Scientist: Our target is the ribonuclease VapC. What kind of site does the nanobody face?

Colleague: A mostly helical surface, with an alanine-rich stretch, a glutamate and a neighboring hydrophobic patch. The structures and outcomes here are all predictions, with no binding measurements behind them.

Scientist: The target sequence is: MKFLLDTNAVIAILKGEPVVLARLRQHEPADFGVPAIVAHELYYGAYKSQRMAANVARVEALQFEVVTFDAEDAQHAGAIRAHLTAAGTPIGPYDALIAGQARARRLVLVTHNMREFERVPGLQVEDWLAGVNES

The starting nanobody is: EVQLVESGGGLVQPGGSLRLSCAASGFTFSSYYDHWVRQAPGKGLEWIGRIKNDGNTRYAPSLKSLVTISRDNSKNTLYLQMNSLRAEDTATYYCVRLVQLSWFLFEFHWGQGTTVTVSS

Structure prediction before any mutation:
């Protein structure tokens, strides 16, 4: 496993973003993990949507490993949250868990939220949507 | 041409049981996820559950003890067993096949539906 996906990265895959799909084709399913907290956000989005049955079916069809949150992940997440709070630039509570897991496991976090995650010491972050025009 | 055809719907008394069938034909892809969904009158679509080719199942939490999904690969047929039926289970039931085009990309195929009415 080389990469950890945040919620926005998985949503981009589900929406068929060409740049993201092109990057995925260079790798194998075993290279990717989805944090359990991200999986929860994906099901929340699906169950709240106007197309609930279709979106639940899409989430159920994803072949990414769901990565459970363990004690070492928790230690890293707690340290990140304390560090950024003391610096006056707190991180969102879910983002702290995702960052903690990625750092604890030495995974590259794939996210479009560079501004949030680039503040985390020792975290490797990549934005696979950086080349996509948002205009 | 791909096809999904549901059958086995009808009128059933409260507390009764019913098994729905979905016959699949014309599919050439080897990797797919089969689902049941339902739509009660005037309501949105509700996801019931899914089965993989290997028999692995998952269900909506609210229905987990009331339904069973199974598949006969030799007949290319999907089943939905429903037990302890109540008036709120009155709906049109659809089978849906998600054909995997790659490990991250898939295509939806829908049946026409079969109607279940739970009434005394």

Numbering runs sequentially along each chain, not by an antibody scheme. The first round pairs binder mutations Y33R in CDR1 and F108I in CDR3. Y33 touches target A61, while F108 covers target A54, A57 and R58. What happens?

Colleague: The calculation disfavors the pair and finds no reliable pose. Losing aromatic cover over the helix may be costly, but neither mutation can be blamed alone.

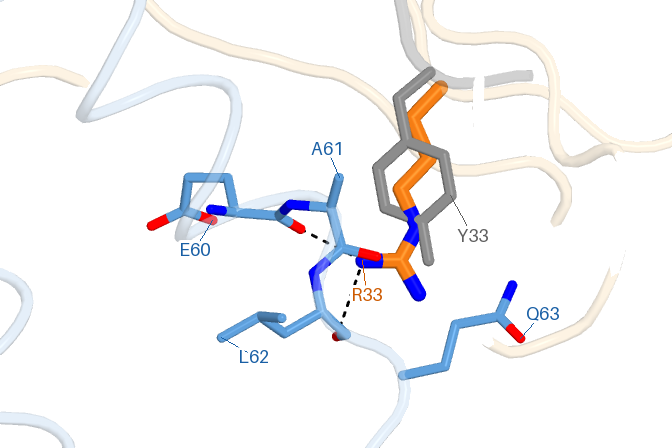
Y33R near target E60, A61, L62 and Q63, with the old side chain gray, the new one orange and target residues blue. In every panel, a dashed line is a polar contact in that particular model; a bond that most other predictions lack is treated as absent in the text.

Scientist: What about H35W with F106K? Binder H35 rests on target A57, and binder F106 on target A61.

Colleague: This is expected to be a weaker binder than the start, which remains the baseline. Its placement is uncertain. Either added bulk or a charge against these alanines could be responsible.

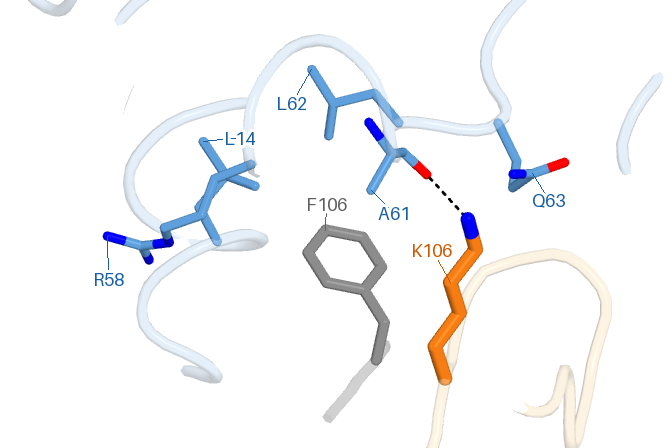
F106K beside target L14, R58, A61, L62 and Q63.

Scientist: And Y33L alone, replacing that tyrosine against target A61?

Colleague: The modelled interface improves, and Y33L enters the baseline. Leucine touches the same alanine, so the contacts don't explain the gain, though a compact nonpolar group may fit better.

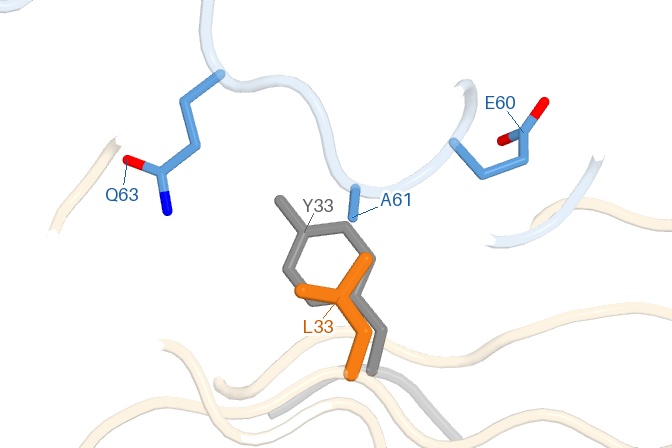
Y33L with target E60, A61 and Q63.

Scientist: Next is L98T in CDR3, where the leucine lies against target A57.

Colleague: It is predicted to stabilize the complex and is carried forward. T98 has no persistent target contact. Binder W47 gains target A57, while binder L33, V37 and F108 lose target A61, A53 and A54, respectively. The nanobody may settle differently, but the benefit has no obvious source.

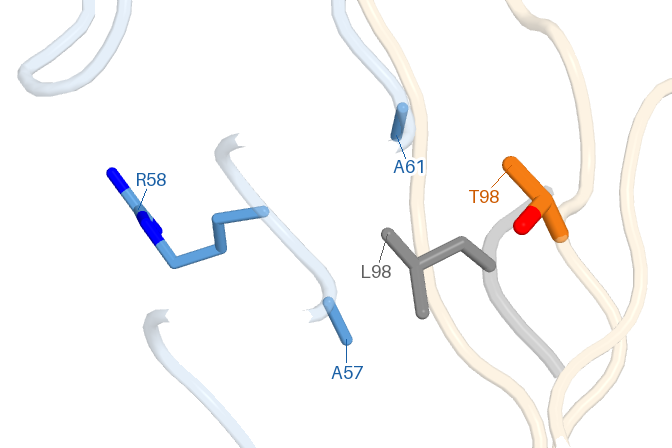
L98T near target A57, R58 and A61.

Scientist: Binder R50, in CDR2, packs against target E60 and forms a salt bridge with it. How does R50E fare?

Colleague: It is strongly disfavored, and no dependable pose emerges. Reversing the charge probably turns attraction to E60 into repulsion.

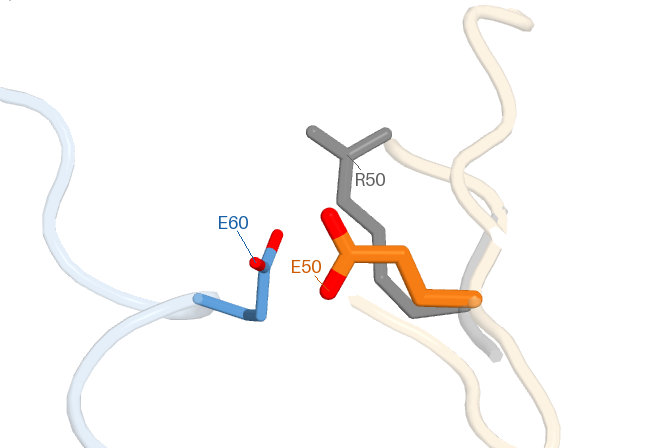
R50E laid onto the earlier design's pose, beside target E60.

Scientist: In CDR3, F104 sits against target L21, L24 and R25. What does F104Y do?

Colleague: The prediction is essentially unchanged, so the baseline keeps phenylalanine. Tyrosine meets the same residues, suggesting that the ring does the work and the hydroxyl adds little.

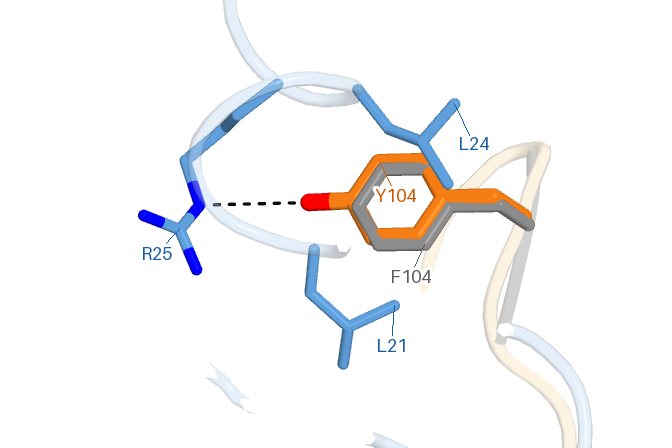
F104Y with target L21, L24 and R25.

Scientist: Binder F108 now covers target A57, R58 and A61. What about F108V?

Colleague: The modelled interface deteriorates. Valine makes no lasting contact, although binder V37 and T98 pick up target A53 and A61, respectively. It is probably too short to span the helix face as the ring does.

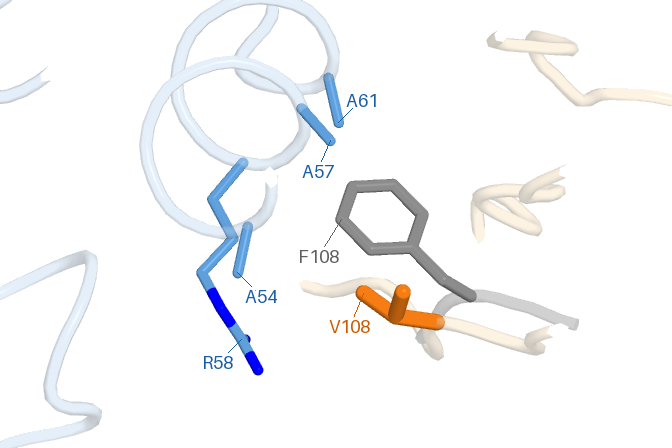
F108V near target A54, A57, R58 and A61.

Scientist: The next round combines F104L and F108Y, changing the ring on target L21, L24 and R25 and the ring on target A57, R58 and A61.

Colleague: Together they are predicted to destabilize the complex greatly, leaving no trustworthy pose. Leucine may fill its patch poorly, or the new hydroxyl may be hard to accommodate. This round cannot separate the two.

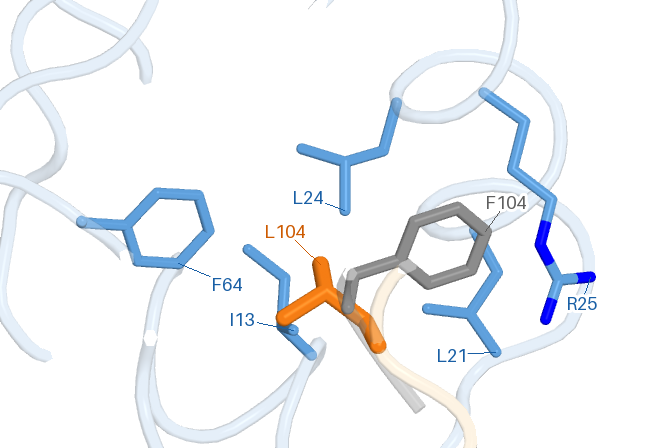
F104L among target I13, L21, L24, R25 and F64.

Scientist: And F29Y in CDR1? That phenylalanine has no regular contact with the target.

Colleague: The calculation has no real preference, and the baseline stands. Tyrosine also stays off the target, which probably explains the indifference.

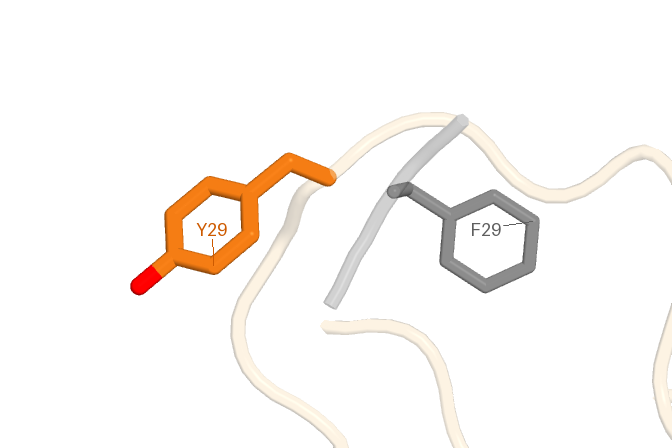
F29Y, with no target residue near enough to draw.

Scientist: Now Q100Y with W103F, both in CDR3. Q100 hydrogen-bonds to target Q63, and W103 nestles among target L24, E28, P29, F32 and F64.

Colleague: This is expected to be a much stronger binder, and both mutations join the baseline. Y100 packs against target A61 and Q63 and hydrogen-bonds to the A61 backbone. F103 keeps the tryptophan's partners. The added packing plausibly helps, but the smaller ring at 103 may contribute too.

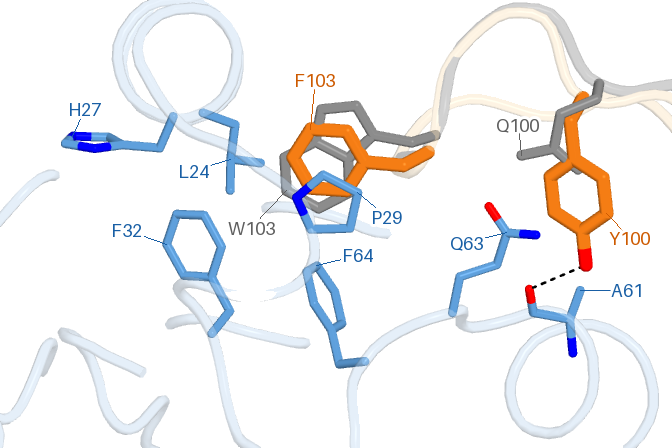
W103F and Q100Y with target L24, H27, P29, F32, A61, Q63 and F64.

Scientist: What if F104Y comes with F106I? Binder F104 still meets target L21, L24 and R25, and binder F106 now reaches target L14, R58 and A61.

Colleague: That combination is disfavored. Y104 keeps its partners and binder F103 adds target Q63, but I106 only grazes A61. Lost packing at 106 is the likelier cause, since F104Y alone is neutral, albeit on an earlier baseline.

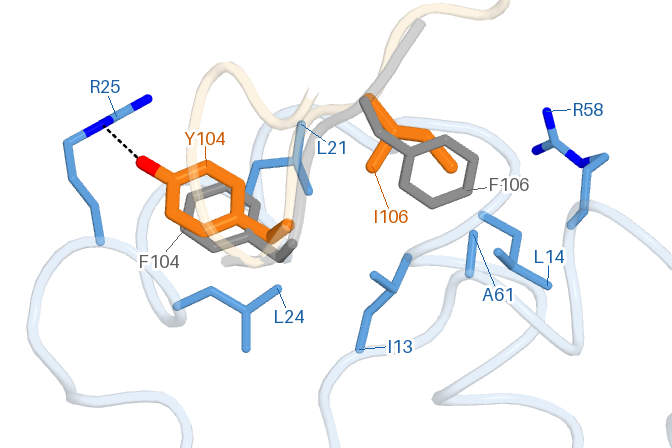
F104Y and F106I with target I13, L14, L21, L24, R25, R58 and A61.

Scientist: How about Y100V, replacing the tyrosine that lies on target A61 and Q63 and bonds to the backbone?

Colleague: The modelled interface deteriorates sharply. Valine retains only Q63. Binder F106 loses target L14 and R58, and the binder's own R58 loses a hydrogen bond to target Y43. Binder L33 and F103 gain target A61 and Q63, respectively, without making up the difference. The tyrosine may therefore help seat the wider interface.

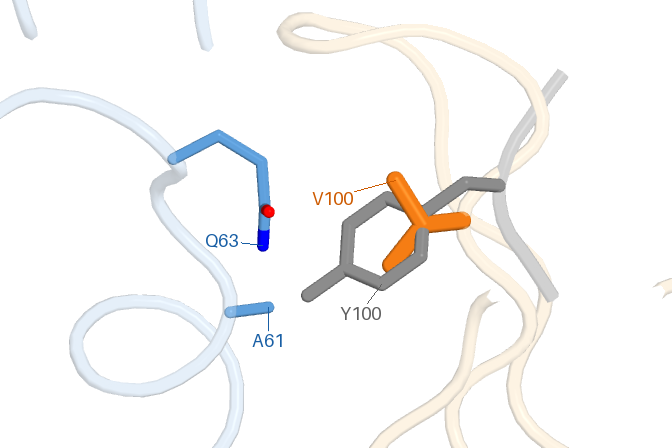
Y100V beside target A61 and Q63.

Scientist: Besides bonding to target Y43, that binder R58 in CDR2 packs and forms a salt bridge with target E60. What follows from R58E?

Colleague: A far weaker binder is expected, with no convincing placement. As at position 50, a carboxylate probably repels E60 where arginine complements it.

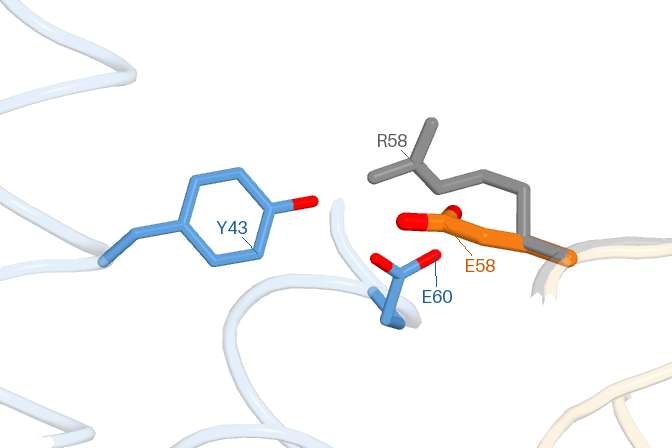
Binder R58E laid onto the earlier design's pose, near target Y43 and E60.

Scientist: Next come F103V and F106L. Binder F103 contacts target L24, E28, P29, F32 and F64, while binder F106 contacts target L14, R58 and A61.

Colleague: The calculation heavily disfavors them. V103 keeps only P29, and L106 just brushes A61. Binder F104 leaves target L21 and picks up P29 and F64, perhaps filling vacated space. The smaller side chains seem unable to replace the rings, though their shares of the loss are unknown.

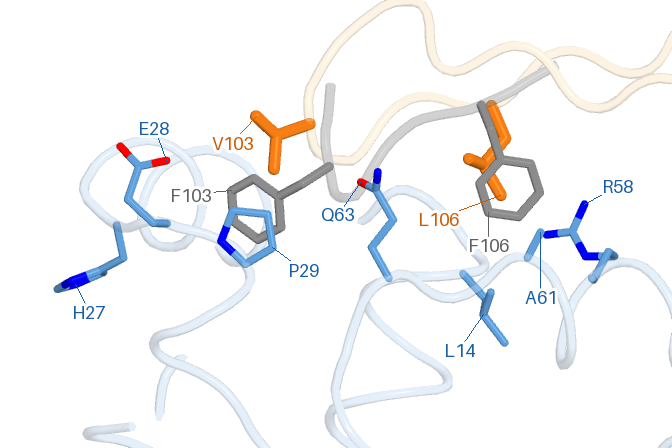
F103V and F106L with target L14, H27, E28, P29, R58, A61 and Q63.

Scientist: And F103Y alone, in that same patch around target P29 and F32?

Colleague: Predicted binding stays about level, so F103 remains. Tyrosine preserves the packing, adds target H27, and hydrogen-bonds to the backbones of target L24 and H27. Those bonds may merely repay the cost of taking the hydroxyl out of water.

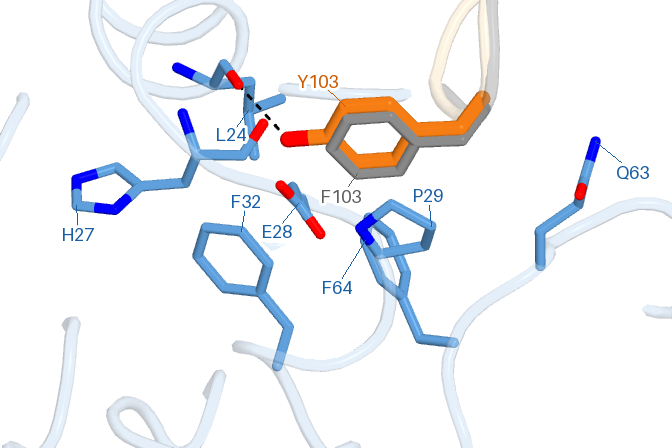
F103Y among target L24, H27, E28, P29, F32, Q63 and F64.

Scientist: What about F106Y, where the ring lies against target L14, R58 and A61?

Colleague: It is predicted to destabilize the complex. Tyrosine keeps A61 and hydrogen-bonds to the backbone of target R58, but no longer packs against that residue or L14. Satisfying the hydroxyl may pull the ring out of position.

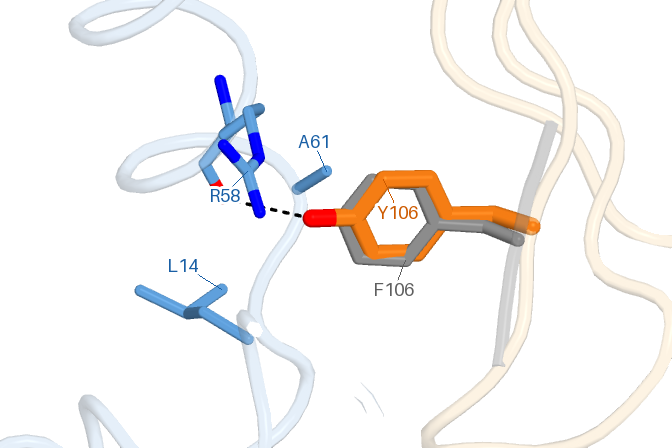
F106Y near target L14, R58 and A61.

Scientist: Which design comes out best overall?

Colleague: The one carrying Y33L, L98T, Q100Y and W103F. It is expected to be a much stronger binder than the start, and its interface is confidently modelled.

Its sequence is: EVQLVESGGGLVQPGGSLRLSCAASGFTFSSYLDHWVRQAPGKGLEWIGRIKNDGNTRYAPSLKSLVTISRDNSKNTLYLQMNSLRAEDTATYYCVRTVYLSFFLFEFHWGQGTTVTVSS

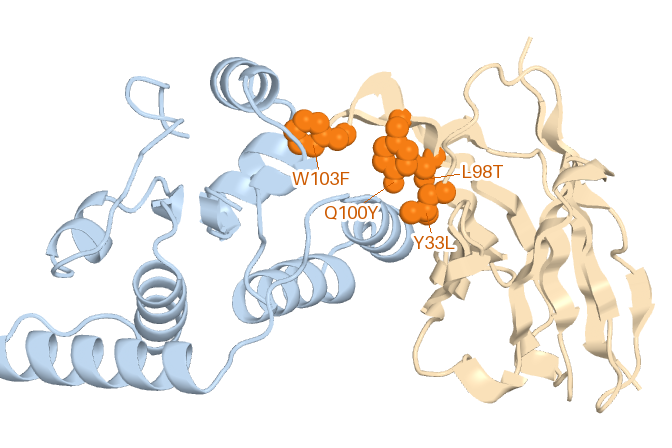
The final complex, with the target pale blue, the binder pale orange and side chains that differ from the start as orange spheres.

Scientist: So what does this target want from a binder?

Colleague: The predictions favor arginines at binder positions 50 and 58, both paired with target E60, and an aromatic CDR3. Tyrosine at 100 supplies packing and a backbone hydrogen bond. Phenylalanine or tyrosine at 103 or 104 suits the patch around target L24, while phenylalanines at 106 and 108 cover the helix around target A61. Binder H35 and W47 also touch that helix, though neither is varied alone. Leucine at 33 and threonine at 98 are favored despite lacking steady contacts in the final model.

The calculations argue against negative charge facing E60, against trading the CDR3 rings for smaller aliphatic side chains, and against a hydroxyl at 106 that gains a hydrogen bond at the expense of packing.